# Fitting a minibinder to a charged and greasy surface

How do you grip a surface where arginines and lysines crowd beside leucines, methionines and aromatic rings? Charges need partners or water, while hydrocarbon needs cover, and a binder has to satisfy both at close quarters. Our target is a nitroreductase family deazaflavin-dependent oxidoreductase from Ktedonobacterales, possibly just one domain of it.

Target sequence: MTTDSLQSTTQANASEKAPAIFTLINRLMIPLLRSPLHGIASHTLVLLSFQGRKTGKTYTFPTGYTQQGNQIEVISSRSWWKNLRGNARVTLWLRGKKRTGEAEVFYGDETVAQALIPLAGRSRQMRKLYEIELDAQGQPEEEGVRRAALATALVRVRLDP

We start from this 87-residue minibinder: GAEEDFEMFLILLAERPATPLIIKNFIMQLRFDAAEEEIKKELSGEEREKALKELAEARDKYLTAFFKEYRKRLKENAGDNPYDKPD

Structure prediction before any mutation:
Amino acid sequence: MTTDSLQSTTQANASEKAPAIFTLINRLMIPLLRSPLHGIASHTLVLLSFQGRKTGKTYTFPTGYTQQGNQIEVISSRSWWKNLRGNARVTLWLRGKKRTGEAEVFYGDETVAQALIPLAGRSRQMRKLYEIELDAQGQPEEEGVRRAALATALVRVRLDP
Amino acid sequence: GAEEDFEMFLILLAERPATPLIIKNFIMQLRFDAAEEEIKKELSGEEREKALKELAEARDKYLTAFFKEYRKRLKENAGDNPYDKPD
Repeated sequence: MTTDSLQSTTQANASEKAPAIFTLINRLMIPLLRSPLHGIASHTLVLLSFQGRKTGKTYTFPTGYTQQGNQIEVISSRSWWKNLRGNARVTLWLRGKKRTGEAEVFYGDETVAQALIPLAGRSRQMRKLYEIELDAQGQPEEEGVRRAALATALVRVRLDP
Repeated sequence: GAEEDFEMFLILLAERPATPLIIKNFIMQLRFDAAEEEIKKELSGEEREKALKELAEARDKYLTAFFKEYRKRLKENAGDNPYDKPD
């Protein structure tokens, strides 16, 4: 029957096991990053946790990150960052350790554009995700970077000591 | 390389839309990586440069189509993703 094409979504295609396997993989990332076995994924993903502004509900999910000194940066085109406006307190499970910090959010501005440049410069897939082209010198084109930044948030977490 | 491909696979998987699509993309990137290594080992000079250019164009075309579909599925799943709800 149909192979693993781009048309396939959550389908197992003649097997109920494939949807369950994919769902299981997605749901294992949270406990893995909280456990001593974090080393498999911990250099790429951080577990970010915070409370919603209206409901007080706790949201906890894995996301890609970079780190410079005591700052963790997360780039997202999703809307969850809106809960972090106003220097919100967050919890991180970072490389196997629980950390806390204060989140600052940037959206659609030059700060976000500057954060996108190194990712686009090093990652072909990030360039395709954000629709950023390289110029003749192999650097991300400024117009593409600024266009991508207009719809992108940067969450910068300053870790507590 | 394979490390970058795996890192990207983890990042895309963390967003959780279209998991089978993301797994296929990871496998395809590994296949593109293997082809690149084979070209570098088997060819040299102008032949290698031409083959690498053609491979890069094929990868680019594949990734353009993949991310077009990935972005579409992100939009379709926004209302069902608890991280996208306004608070």

Every structure and every change in binding we discuss is computed, and none is measured.

The binder's helix 1 lies against the target's T44, L45 and M126. Helix 3 follows the target helix carrying R124, Q125, K128 and L129, and the tail reaches target F61 and W80. In each trial, we swap binder residues and compare the result with the working design, the best one so far.

## The helices and the tail

We begin with L63E, in helix 3. Of the two, the starting design and the variant, the better predicted binder is the variant. Leucine rests against target R124 and Q125. Glutamate lies along target R124 and K128 and forms a salt bridge with the arginine, while the pose shifts and binder Q29 gains a hydrogen bond to that same residue. An acid plausibly suits these positive neighbours better than hydrocarbon does. L63E enters the working design.

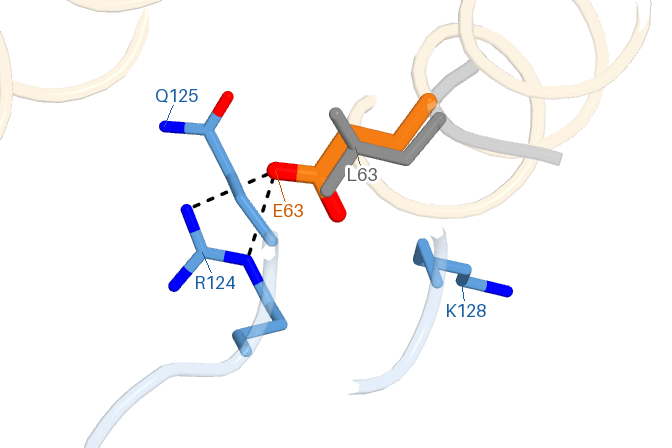
L63E beside target R124, Q125 and K128, with the old side chain gray, the new one orange and target residues blue. Here and below, any dashes link polar atoms that lie close in one sampled model; the text follows the consensus of the predictions, so the two can differ.

With L10A and I11E together, the predicted association deteriorates sharply. Binder L10 covers target A41, T44 and L45, and I11 touches target T44 and M126. Neither replacement keeps a lasting contact, and the binder adopts another pose. Losing hydrophobic cover is the likely cost, though we cannot divide it between the swaps.

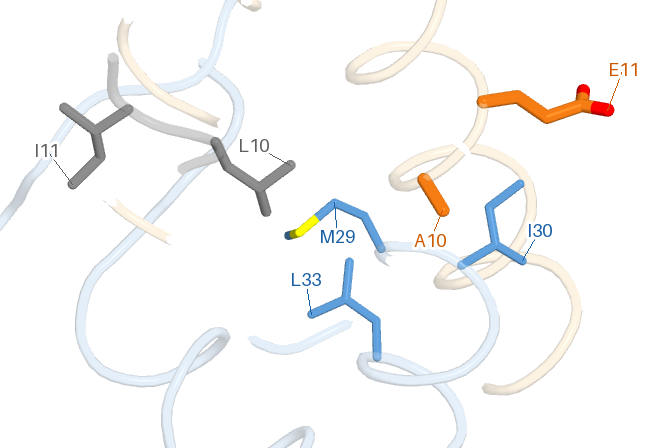
L10A and I11E near target M29, I30 and L33, with the old binder laid onto the new pose.

Our model estimates that Y83W, in the tail, leaves binding about the same. Tyrosine meets target F61 and W80, and tryptophan adds target Y59. The larger ring brings no evident benefit, so we keep tyrosine.

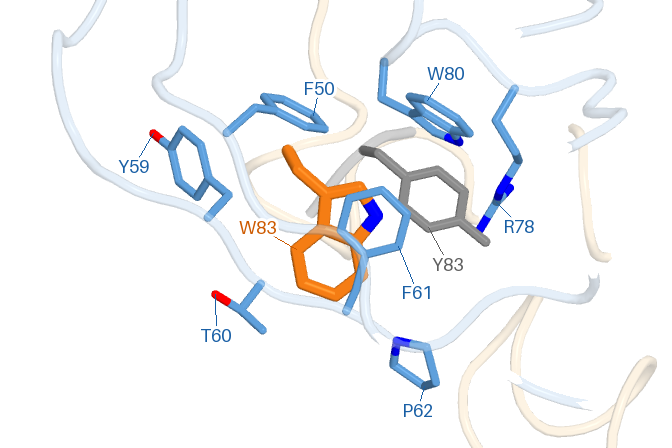
Y83W with target Y59, F61 and W80.

Between the working design and the E7P variant, the prediction strongly favors the working design. Both side chains touch target T44, but proline lacks the amide hydrogen that a helix uses for bonding. It may distort helix 1, and distant contacts do disappear, including binder R71 against target L129.

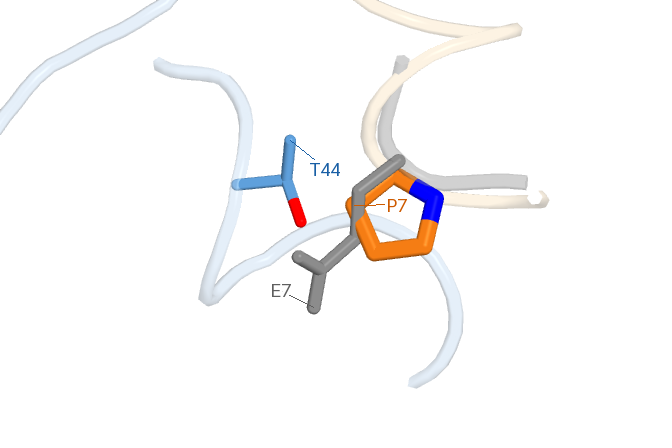
E7P next to target T44.

## Helix 3 and the target's basic helix

With E63Q, the modelled association becomes much weaker. Glutamine only grazes target R124, Q125 and K128. The salt bridge goes, as does the hydrogen bond from binder Q29 to target R124. Glutamine is nearly glutamate's shape, and both it and leucine fare worse here, so we infer that the charge matters. E63 stays.

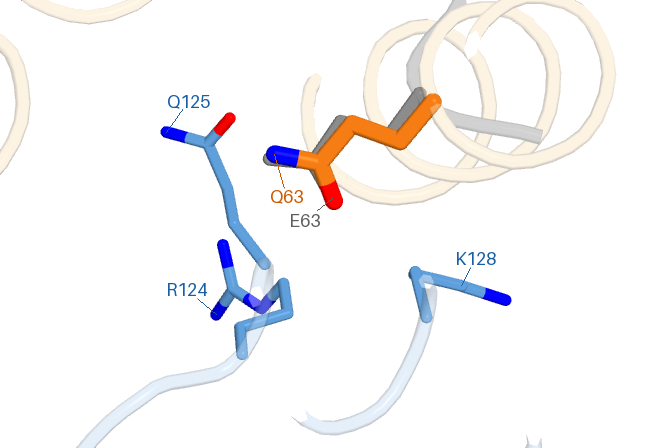
E63Q with target R124, Q125 and K128.

Our model estimates that R59E diminishes binding. That may surprise you, because the binder's arginine sits close to the like charge of target R124, and glutamate makes a salt bridge with it. But the pose shifts, binder F6 leaves target I40, and binder R71 no longer rests on target L129. Those losses may outweigh the new pairing, and we keep R59.

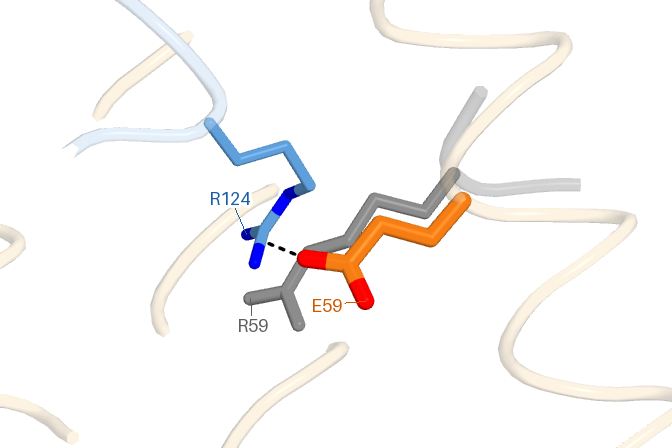
R59E facing target R124.

Set F67L against the working design, and the working design is by far the better predicted binder. Phenylalanine spans target Q125, K128 and L129, whereas leucine reaches only K128, in a different pose. The broad ring seems to provide a fit that a smaller, branched side chain cannot.

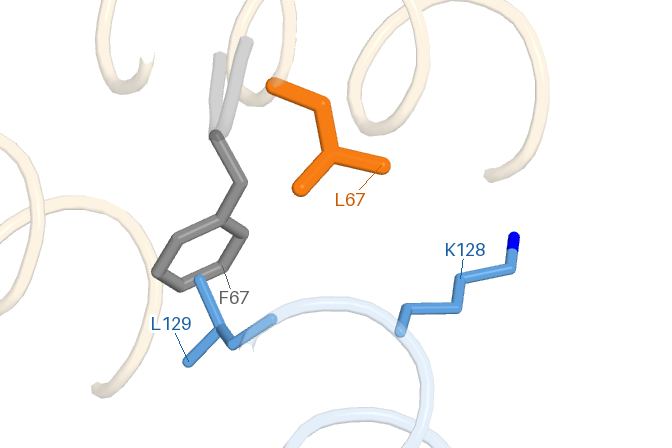
F67L near target K128 and L129, with the old binder laid onto the new pose.

## Around the end of helix 1

With P17V, in the loop after helix 1, the predicted association improves. Proline touches target N26, while valine merely brushes target R78, so its own contacts explain little. As the pose shifts, however, binder L74 settles against target R78 and binder R16 escapes that arginine's like charge. Perhaps a less constrained loop lets the binder seat better. We carry P17V forward.

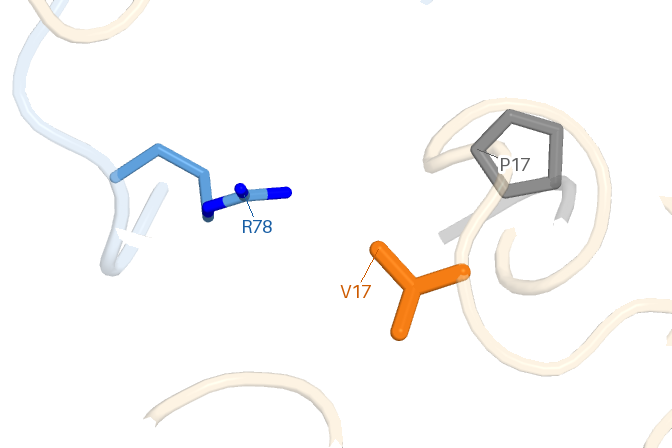
P17V near target R78, with the old binder laid onto the new pose.

Our model estimates that L13Y makes little difference to binding. Leucine has no persistent partner on the target. Tyrosine leans on target I25 and N26 and hydrogen-bonds to the backbone of target F22 and N26, with a shift in pose. The contacts don't explain why nothing is gained, and we keep leucine.

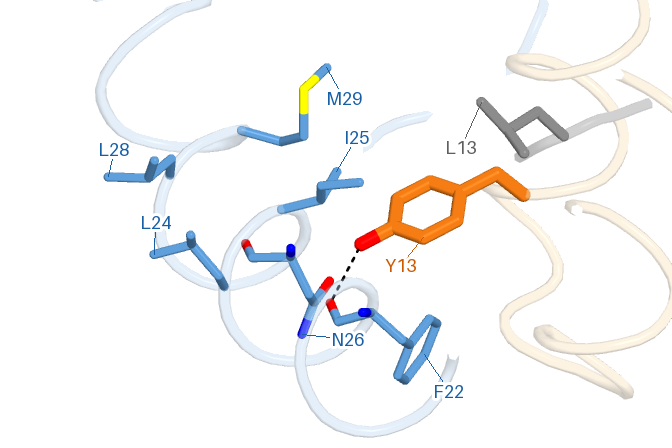
L13Y with target F22, I25 and N26.

Of the working design and the A14S variant, neither is the clearly better predicted binder. Alanine and serine both sit against target P62, so either small residue appears to fit. Alanine remains.

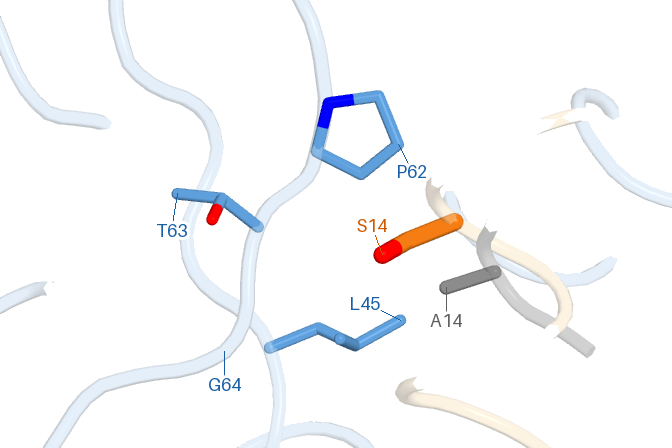
A14S beside target L45 and P62.

## The tail and its supporting helices

With F67L and K85I combined, the computed association falls steeply. Lysine hardly reaches target S79 and N83, whereas isoleucine nestles among target F50, Y59, F61 and W80. This time L67 keeps all of phenylalanine's partners, but binder T64 loses its hydrogen bond to target K128, and other contacts go too. Since F67L alone does so poorly, it is the likelier cause, and we cannot judge K85I separately. Neither swap is kept.

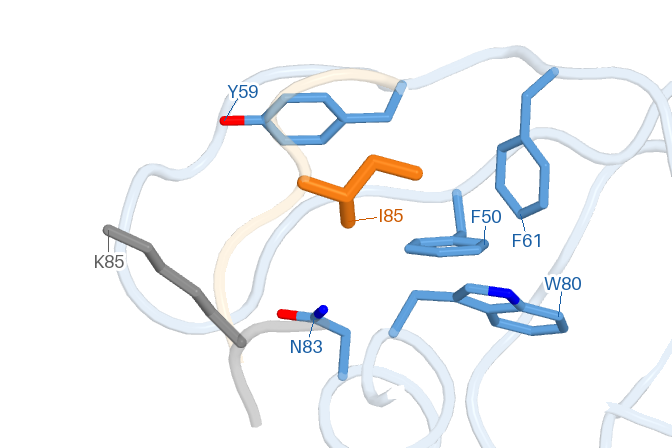
K85I among target F50, Y59, F61 and W80, with the old binder laid onto the new pose.

Our model estimates that K85E leaves binding essentially unchanged. In place of lysine's glancing contacts, glutamate hydrogen-bonds to target T55 and Y59 and to the backbone of target R53 and K54. Such bonds may only repay the cost of shedding water and ordering a flexible tail. We keep lysine.

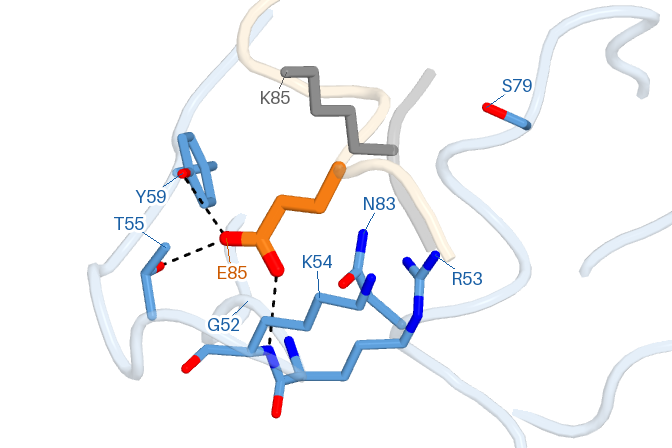
K85E with target R53, K54, T55 and Y59.

Compare Q29R, in helix 2, with the working design, and the better predicted binder is the working design. Both residues touch target Q125, but arginine loses glutamine's hydrogen bond to target R124. The pose shifts, and binder R59 and E63 no longer lie against R124. Another positive charge here is probably unwelcome.

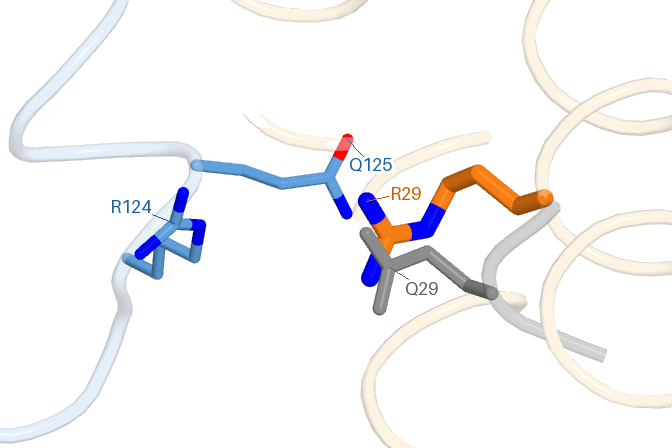
Q29R beside target R124 and Q125.

With K85E and D87Y together, the predicted association seems to hold. E85 now hydrogen-bonds to target S79. Position 87 trades aspartate's salt bridge with target R53 for a ring lying along target R53 and K54, plus a hydrogen bond to the K54 backbone. The tail seems to have several comparable arrangements, and the working design stands.

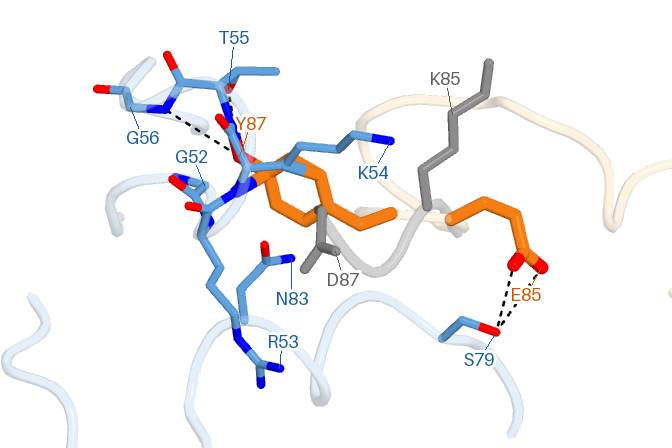
D87Y and K85E with target R53, K54 and S79.

Our model estimates that D80N has no real effect on binding. Neither aspartate nor asparagine holds on to the target from this loop position, which may be why the charge matters little despite a shift in pose. We keep aspartate.

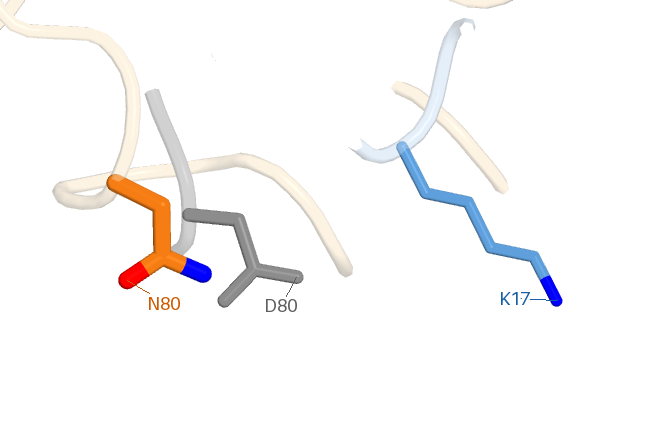
D80N near target K17.

Between the working design and a variant with E7R and Y83E, the better predicted binder is the variant. Where E7 only skims target I40 and T44, arginine lies against both and hydrogen-bonds to T44. E83 keeps tyrosine's neighbours, target Y59, F61 and W80, but loses its hydrogen bond to the target's T60 backbone. Nearby, binder D84 gains contact with target W80. Arginine's reach could help, as could an acidic tail near basic loops, but neither swap is tested alone. We keep both.

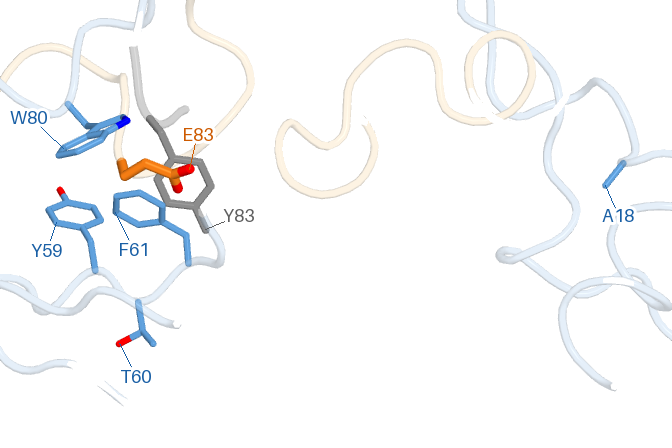
Y83E with target Y59, T60, F61 and W80.

## What this target wants

The best design overall carries E7R, P17V, L63E and Y83E. It is predicted to bind far better than the starting design, with a confidently modelled interface.

Final sequence: GAEEDFRMFLILLAERVATPLIIKNFIMQLRFDAAEEEIKKELSGEEREKALKELAEARDKYETAFFKEYRKRLKENAGDNPEDKPD

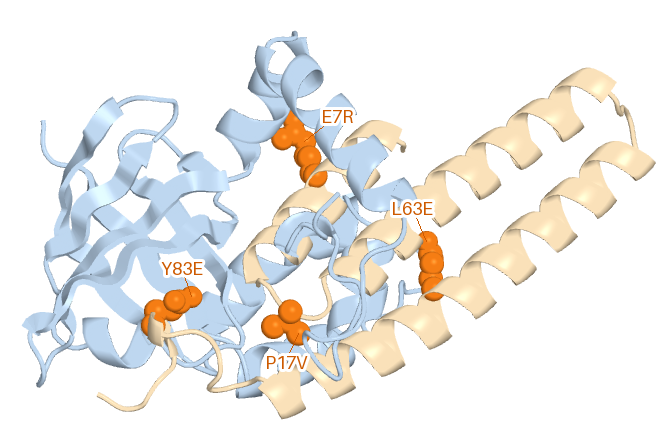
The whole final complex, with the target pale blue, the binder pale orange and side chains that differ from the start as orange spheres.

The predictions favor a hydrophobic footing with carefully placed charge. On the binder, keep the nonpolar pair L10 and I11 over target A41, T44 and L45, and the aromatic F67 across target Q125, K128 and L129. Target R124 is best served by an acid at binder position 63 and a neutral hydrogen-bonding partner at 29. Valine is preferred to proline at binder position 17, and R7 and E83 are favored as a pair.

The predictions argue against proline at binder position 7, leucine at 67, a neutral residue at 63, arginine at 29 and glutamate at 59, despite its salt bridge. Extra contacts from binder positions 13 and 85, or a larger ring at 83, bring no predicted gain here, so judge each new contact by what happens to the whole interface.